Client: The target is a fibronectin type-III domain-containing protein from Lentimicrobium sp.

Target sequence: MTGKAASLPVIDDVDVVIDGGTATISANITPGNASTIVGLQHGATNEYGTDTRSEESPLSGYETVRDEWEITGLLPGTYHYMIYATNALGTAETEDLTFEII

Starting nanobody, numbered sequentially along the chain: QVQLVESGGGLVRPGGSLRLSCAASGSISSFYFVGWYRQAPGKQRELVARIFIGGHIRYADSVKGRFTISRDNAKNAVYLQMNSLKPEDTAVYYCNALSESDDAPEYWGQGTQVTVSS

The two are predicted to dock like this:
């Protein structure tokens, strides 16, 4: 049973791990008891270009889930990303974030 | 199954305006999001504007203040009002949507050309 109200999704604990030309981005997502789509926008600029939905989306229920994205084959440079989570109550977004491949 | 059809593209001089339309056809449910991407020749595709299911709107920094996205749920249509157009806005503009069904299928239109040129 659940009669609890839905709430906005929450994104926290964003992290990125670099290994050569591979970036692994992860974050905690709390869906707020509503069907929640989670995605990562990323690219060479802060206008991104690629939107990759997390494999477990849509999420539901109350439990925080650790979502993860692996971006491979990256050439040296600075890359931009932003994580979003959206449900019927609203949308959470991170700020524009960056990482470097050396 | 949803089909997205863009219209309203064309040739316009710098400083001009265009209004793009994206009509959805077939069976339609709510979208998790709907929006516009663009791609110029030799460049990577980029997000222009997106409306999320709860009403939040995101714009690319390069178009803020000049472009306005809107949605007419009764007509199953999404619009992009483009003002103060610049040569850098020249691109094919694509409508994009993610359906709120269990599988969350993603849809893309075929694109409409916008050319900003003297």
């Amino acid at each position: 049973m659940t009669g609890k109200a839905a709430s906005l999704p929450v994104i926290d604990d964003v992290d990125v791990v670099i290994d050569g030309g591979t970036a692994t981005i992860s974050a905690n997502i709390t869906p707020g008891n509503a069907s929640t789509i989670v995605g990562l926008q990323h690219g060479a600029t802060n206008e991104y270009g690629t939107d990759t939905r997390s494999e477990e989306s849509p999420l539901s229920g109350y439990e925080t889930v650790r979502d993860e994205w692996e971006i491979t084959g990256l050439l040296p440079g600075t890359y931009h990303y932003m994580i979003y989570a959206t449900n019927a109550l609203g949308t959470a977004e991170t700020e524009d974030l960056t990482f470097e491949i050396i | 199954q949803v089909q997205l059809v863009e219209s309203g593209g064309g040739l316009v001089r710098p400083g001009g305006s265009l209004r793009l339309s994206c009509a959805a056809s077939g069976s339609i449910s709510s979208f998790y999001f709907v929006g516009w991407y663009r791609q110029a020749p030799g460049k990577q595709r980029e997000l222009v504007a997106r409306i999320f299911i709860g009403g939040h709107i995101r714009y690319a920094d390069s178009v803020k203040g000049r472009f306005t996205i809107s949605r007419d749920n009764a007509k199953n249509a999404v619009y992009l009002q483009m003002n103060s157009l610049k040569p850098e806005d020249t691109a094919v503009y694509y409508c994009n949507a993610l359906s709120e069904s269990d599988d969350a299928p993603e849809y893309w239109g075929q694109g409409t050309q916008v050319t900003v040129s003297s």

Consultant: All structures and binding effects here are computed, and would take experiments to confirm.

Client: The binder's Asp103, in CDR3, only grazes the target's Arg53. What happens to predicted affinity with Asp103Ala?

Consultant: It holds about steady, so the starting design remains the incumbent. Alanine makes no lasting target contact, and the acid it replaces seems to contribute little.

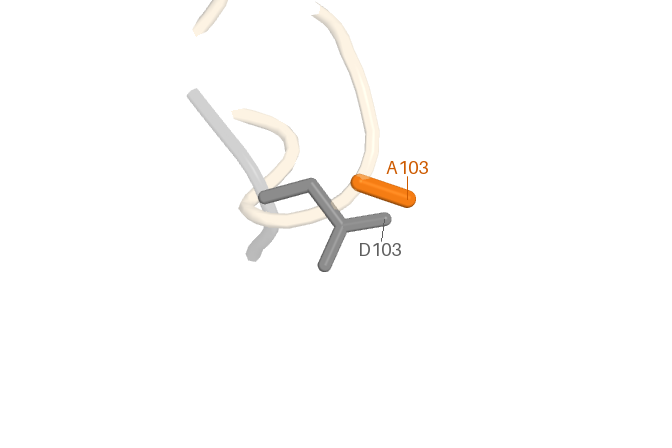
Asp103Ala, with no target residue near enough to draw; close-ups show old side chains in gray, new ones in orange and target residues in blue. Dashes in these pictures mark polar contacts in a single prediction; the discussion ignores those that don't recur across predictions.

Client: In CDR2, the binder's Ile53 rests against the target's Asn87 and Ala88. Would you expect Ile53Thr to help engagement?

Consultant: No, it should hinder it. Threonine only brushes the target's Thr86, Asn87 and Ala88. Being smaller and more polar, it probably covers this patch less well.

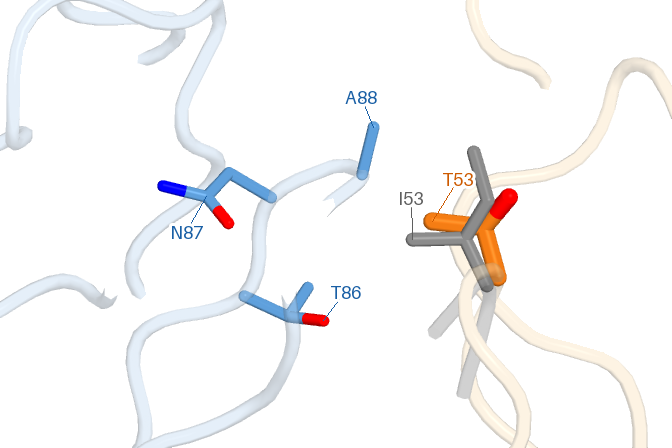
Ile53Thr beside the target's Thr86, Asn87 and Ala88.

Client: The binder's Arg58, also in CDR2, lies against the target's Met82 and forms a salt bridge with its Glu93. How would Arg58Asp change the interaction?

Consultant: It is predicted to strengthen it, making this variant the incumbent. The local contacts don't explain why, since aspartate puts a like charge near Glu93. Elsewhere, though, the binder's framework engages: its Tyr37 hydrogen-bonds to the target's Gln41 and meets Gly49, while its Arg45 hydrogen-bonds to the Gly49 backbone. Removing the long arginine may let that face settle closer.

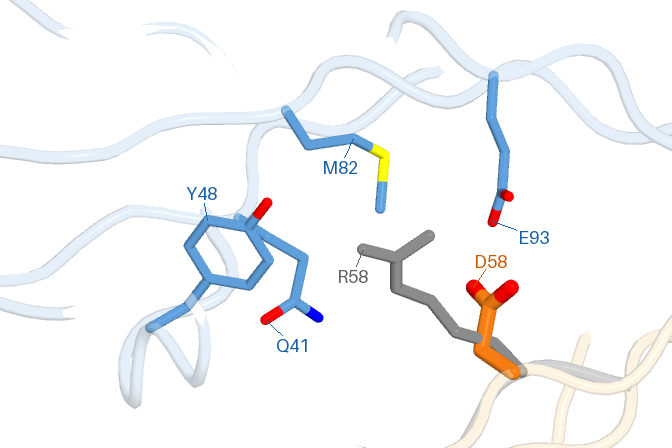
Arg58Asp with the target's Gln41, Tyr48, Met82 and Glu93.

Client: The binder's Gly54, in CDR2, skims the target's Asn87, Ala88 and Gly90. Is Gly54Ser likely to make the binder stickier?

Consultant: No, likely far less sticky. The variant has no reliably predicted binding pose. There may be no room for a side chain, or the loop may need a backbone shape that glycine adopts most easily.

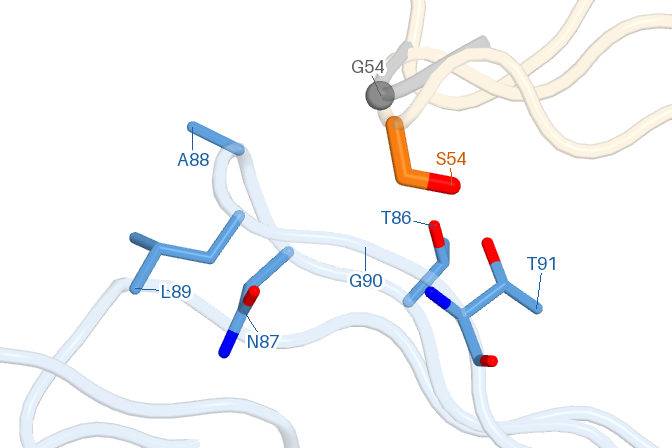
Gly54Ser, overlaid on the incumbent's pose, beside the target's Thr86 through Thr91.

Client: The binder's Asp58 still sits near the target's negatively charged Glu93. What happens to predicted affinity with Asp58Tyr?

Consultant: It rises, and this variant becomes the incumbent. Tyrosine lies against the target's Met82, and the binder's framework Leu47 now meets the target's Gln41. The gain plausibly comes from removing the repulsion and giving methionine an aromatic partner.

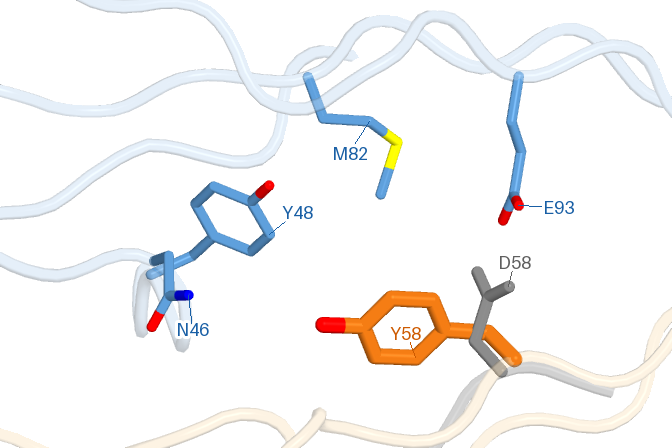
Asp58Tyr with the target's Asn46, Tyr48, Met82 and Glu93.

Client: The binder's Ile53 now rests on the target's Asn87. Would you expect Ile53Lys to help engagement?

Consultant: No, it should hinder it severely. No dependable pose emerges. Together with the threonine result, this suggests the site prefers a compact nonpolar side chain to a polar or charged one.

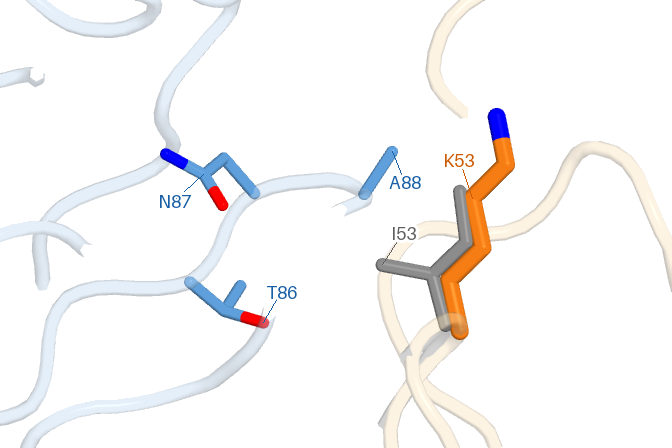
Ile53Lys, overlaid on the incumbent's pose, near the target's Thr86, Asn87 and Ala88.

Client: The binder's Phe52, in CDR2, covers the target's Tyr84, Thr86 and Thr91, and its Ala104, in CDR3, makes a backbone hydrogen bond to the target's Arg53. How would Phe52Tyr with Ala104Met change the interaction?

Consultant: The pair is predicted to strengthen it, and both mutations enter the incumbent. Tyr52 keeps the ring's contacts and adds a hydrogen bond to the target's Glu93. Met104 trades the backbone bond for packing against the target's Ile37, Ser57 and Pro58, and the binder's Glu106 gains a salt bridge with the target's Arg53. Each change looks useful, but their contributions can't be separated.

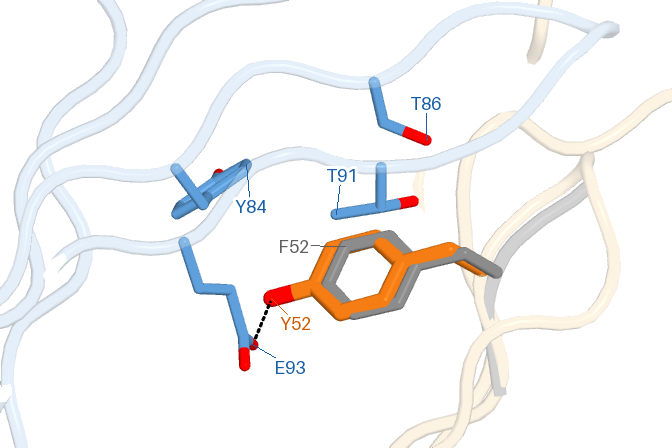
Phe52Tyr with the target's Tyr84, Thr86, Thr91 and Glu93.

Client: In this incumbent, the binder's Gly54 still lightly touches the target's Asn87, Ala88 and Gly90. Is Gly54Ser likely to make this version stickier?

Consultant: No, likely much less sticky, again without a trustworthy pose. Gains elsewhere don't appear to relax the need for glycine.

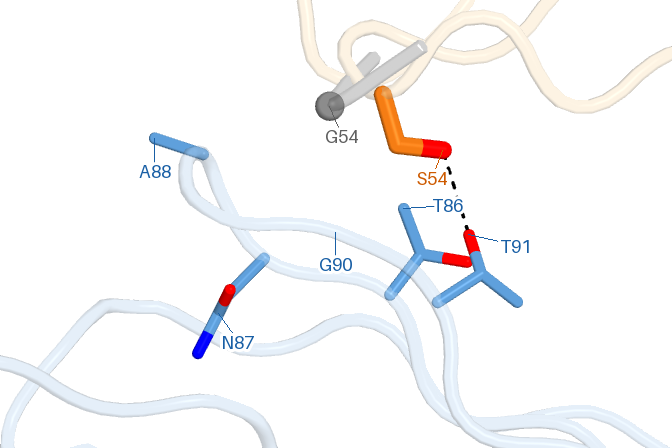
Gly54Ser near the target's Thr86, Asn87, Ala88, Gly90 and Thr91.

Client: In CDR1, the binder's Tyr32 hydrogen-bonds to the target's Ser35 and leans on its Ile37. What happens to predicted affinity with Tyr32Ile?

Consultant: It falls sharply, and the binder can't be placed with confidence. Isoleucine is hydrophobic but has neither the flat ring nor the hydroxyl, and either could matter.

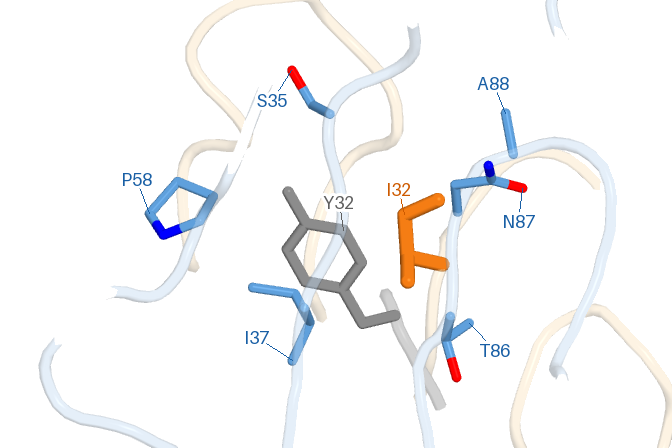
Tyr32Ile with nearby target residues, including Ser35, Ile37 and Pro58.

Client: Next door, the binder's Phe33 sits against the target's Tyr84. Would you expect Phe33Tyr to help engagement?

Consultant: No, it should hinder it. The ring still meets Tyr84, but a framework hydrogen bond from the binder's Asp61 to the target's Asn46 disappears. The added hydroxyl finds no target partner and may nudge the binder out of position.

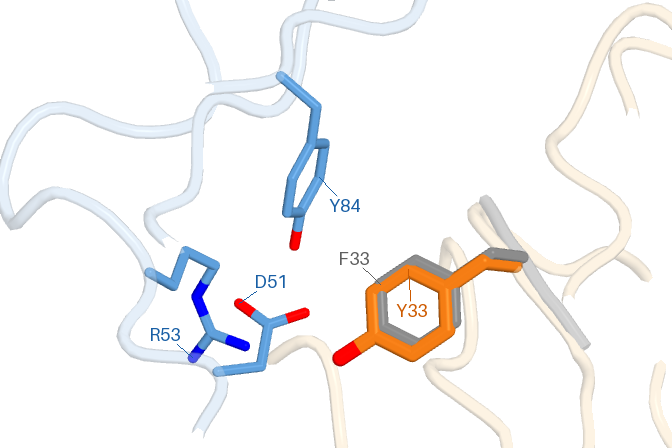
Phe33Tyr with the target's Asp51, Arg53 and Tyr84.

Client: The binder's Tyr52 covers the target's Tyr84, Thr86 and Thr91 and bonds to Glu93, while its Tyr58 now contacts the target's Tyr48 as well as Met82. How would Tyr52Phe with Tyr58Asn change the interaction?

Consultant: They are predicted to weaken it greatly. Phe52 keeps its packing but loses the hydrogen bond. Asn58 bonds to Glu93 but gives up Tyr48 and Met82, and the binder's Leu47 leaves the target's Gln41. The new bond seems a poor replacement for all that, though the blame can't be assigned to either mutation alone.

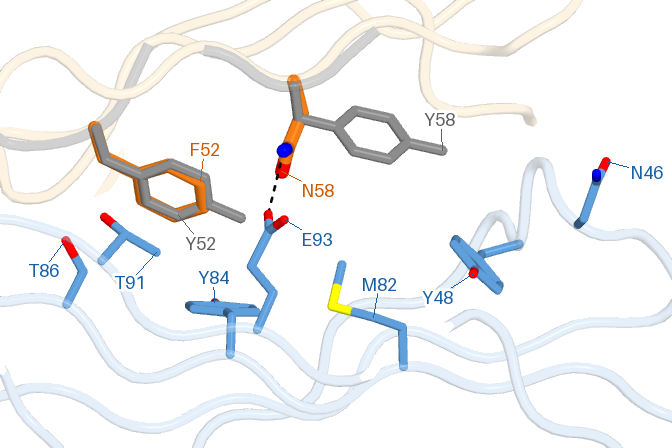
Tyr52Phe and Tyr58Asn with target residues including Tyr48, Met82, Tyr84 and Glu93.

Client: The binder's Phe33 contacts the target's Tyr84, and its His56, in CDR2, lies against the target's Thr91 and Glu93, hydrogen-bonding to the latter. Is Phe33Gly with His56Arg likely to make it stickier?

Consultant: No, likely far less sticky, with no credible pose. Glycine removes an aromatic contact, and arginine may be too long to replace histidine despite its suitable charge. Either could be responsible.

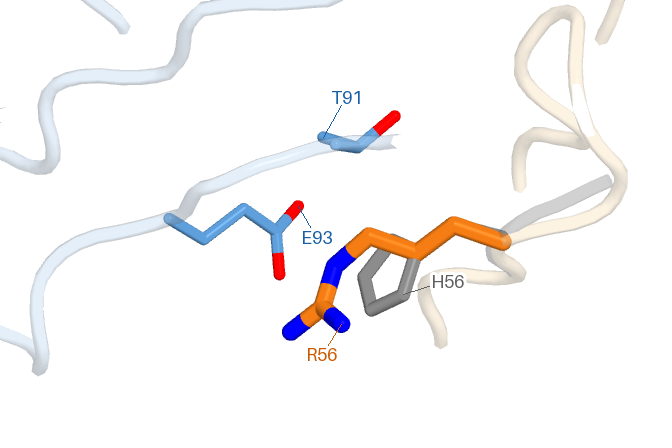
His56Arg, overlaid on the incumbent's pose, near the target's Thr91 and Glu93.

Client: The binder's Tyr58 lies against the target's Tyr48 and Met82. What happens to predicted affinity with Tyr58Ile?

Consultant: It drops steeply. Isoleucine only grazes the target's Gln41, Met82 and Glu93. The binder's Tyr37 and Leu47 lose their respective hydrogen bond and packing with Gln41, and its Tyr52 loses the bond to Glu93. A side chain branched so near the backbone may fit poorly and unsettle its neighbors.

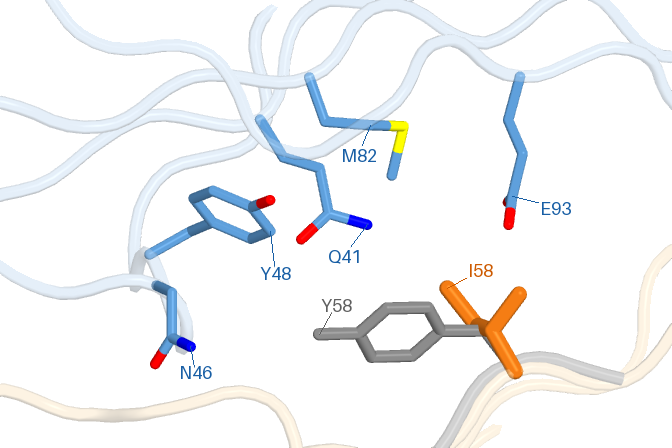
Tyr58Ile with the target's Gln41, Asn46, Tyr48, Met82 and Glu93.

Client: The binder's Ile53 touches the target's Asn87, and its Met104 nestles against the target's Ile37, Ser57 and Pro58. Would you expect Ile53Val with Met104Arg to help engagement?

Consultant: No, they should hinder it badly. Valine retains the Asn87 contact, whereas arginine finds no stable partner. That points toward a charge being unsuited to the largely nonpolar patch methionine covered, but valine may contribute too.

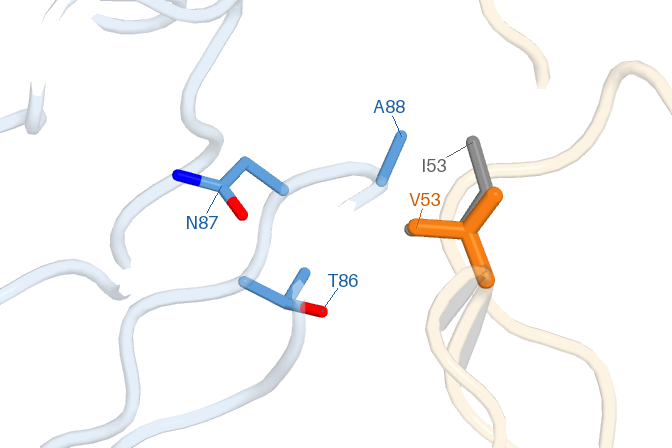
Ile53Val beside the target's Thr86, Asn87 and Ala88.

Client: How would Tyr58Phe change the interaction, given that the binder's tyrosine contacts the target's Tyr48 and Met82?

Consultant: It likely wouldn't change it much, so the incumbent keeps tyrosine. Phenylalanine preserves both contacts, suggesting that the ring does the work and the hydroxyl is dispensable.

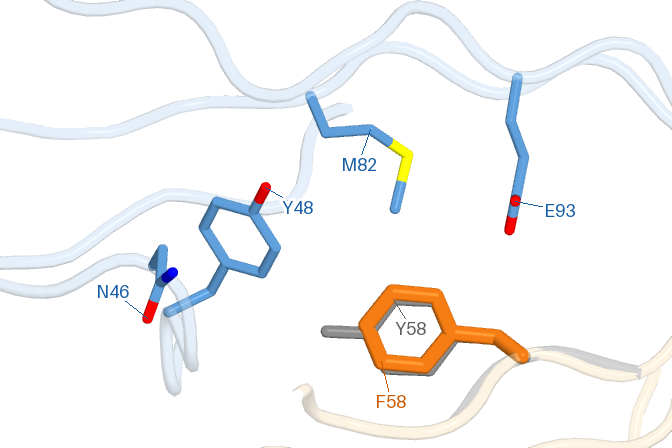
Tyr58Phe with the target's Asn46, Tyr48, Met82 and Glu93.

Client: The binder's Glu106, in CDR3, forms a salt bridge with the target's Arg53. Is Glu106Gly likely to make the binder stickier?

Consultant: No, likely far less sticky, and its placement becomes uncertain. Glycine cannot make the salt bridge and may also loosen the loop that carries the binder's Met104.

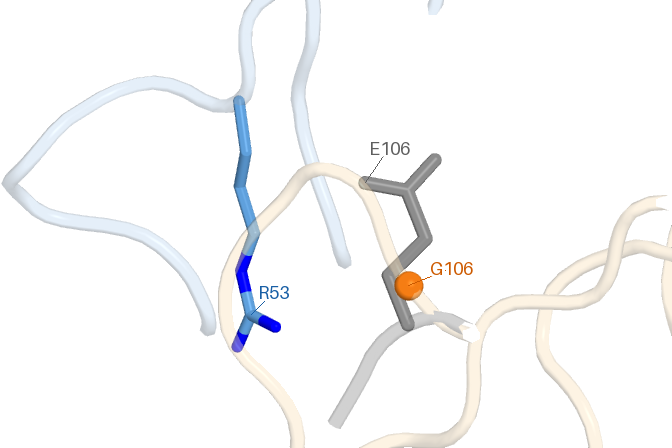
Glu106Gly near the target's Arg53.

Client: What happens to predicted affinity when Tyr58Leu replaces the binder's ring against the target's Tyr48 and Met82?

Consultant: It falls, though less than with isoleucine. Leucine settles against the target's Glu93 instead. The binder's Leu47 loses its packing with the target's Gln41, and its His56 loses packing with Glu93. Hydrophobicity alone seems insufficient without the ring's shape and reach.

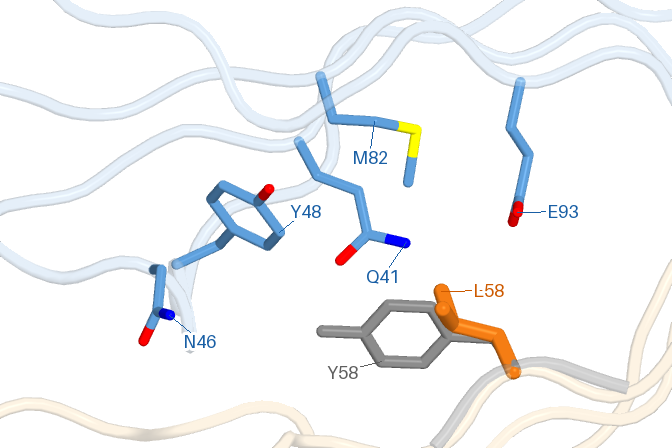
Tyr58Leu with the target's Gln41, Asn46, Tyr48, Met82 and Glu93.

Client: The binder's Tyr32 bonds to the target's Ser35 and contacts its Ile37. Would you expect Tyr32Lys to help engagement?

Consultant: No, it should hinder it greatly, and no convincing pose appears. Lysine can donate hydrogen bonds, but its flexible, charged chain is probably a poor substitute for a ring beside Ile37.

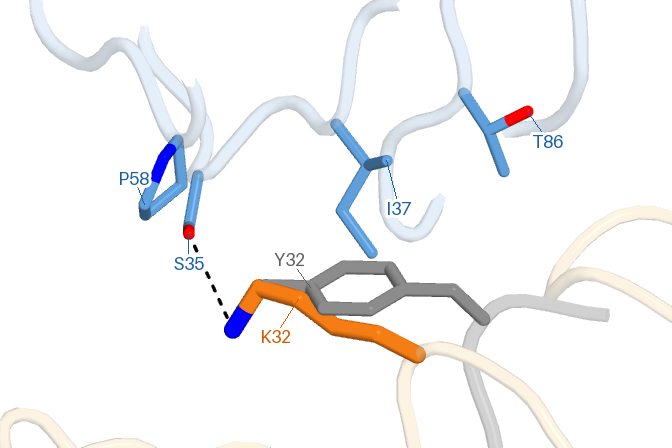
Tyr32Lys with the target's Ser35, Ile37, Pro58 and Thr86.

Client: With the binder's Tyr32 on the target's Ser35 and Ile37, and its Phe33 on the target's Tyr84, how would Tyr32Phe with Phe33Trp change the interaction?

Consultant: They are predicted to weaken it markedly. Phe32 keeps Ile37 but loses the Ser35 hydrogen bond, while Trp33 hydrogen-bonds to Tyr84 in place of the earlier packing. The missing hydroxyl, the larger ring or both could be at fault.

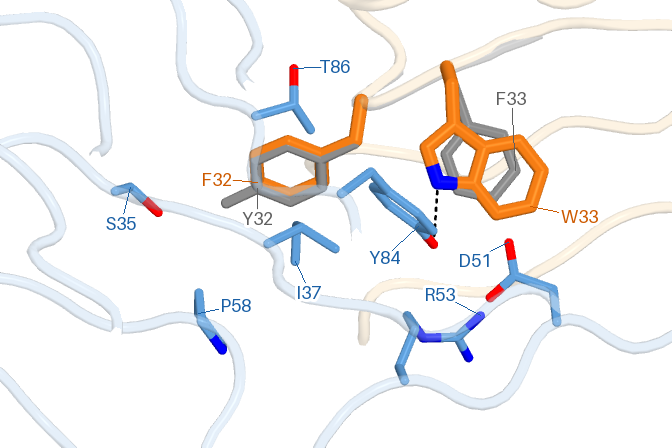
Tyr32Phe and Phe33Trp with target residues including Ser35, Ile37 and Tyr84.

Client: Which design comes out best overall?

Consultant: The incumbent carrying Phe52Tyr, Arg58Tyr and Ala104Met. It is predicted to bind far better than the start, with a confidently modelled interface.

Its sequence is: QVQLVESGGGLVRPGGSLRLSCAASGSISSFYFVGWYRQAPGKQRELVARIYIGGHIYYADSVKGRFTISRDNAKNAVYLQMNSLKPEDTAVYYCNALSESDDMPEYWGQGTQVTVSS

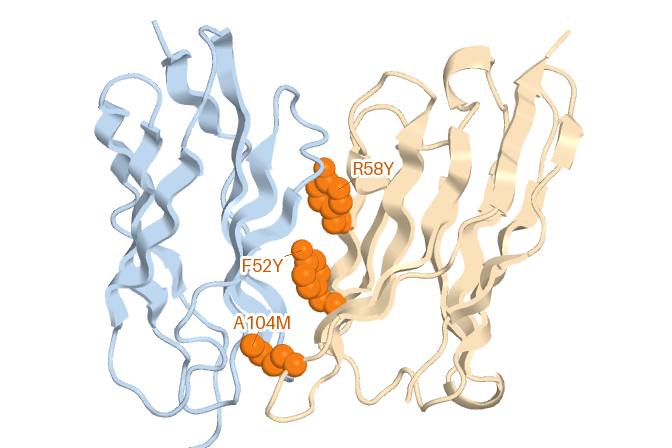
The final complex, with the target pale blue, the binder pale orange and side chains that differ from the start as orange spheres.

Client: What does this target want from a binder?

Consultant: The predictions favor aromatic rings across its strands: binder Tyr32 at the target's Ser35 and Ile37, Phe33 on Tyr84, Tyr52 over Tyr84, Thr86 and Thr91, and tyrosine or phenylalanine at binder position 58 against Tyr48 and Met82. They also favor nonpolar side chains at binder positions 53 and 104, with isoleucine on the target's Asn87 and methionine on its Ile37, Ser57 and Pro58.

Polar contacts complete the modelled interface. The binder's Tyr52 and His56 hydrogen-bond to the target's Glu93, while its Arg50 and Glu106 pair with the target's Asp51 and Arg53, respectively. The framework adds contacts with the target's Gln41 and its loop from Asn46 to Gly49.

On the binder, the predictions argue against serine in place of Gly54, polar or charged replacements for Ile53, aliphatic replacements for the rings at 32 and 58, a hydroxyl on Phe33, and glycine in place of Glu106.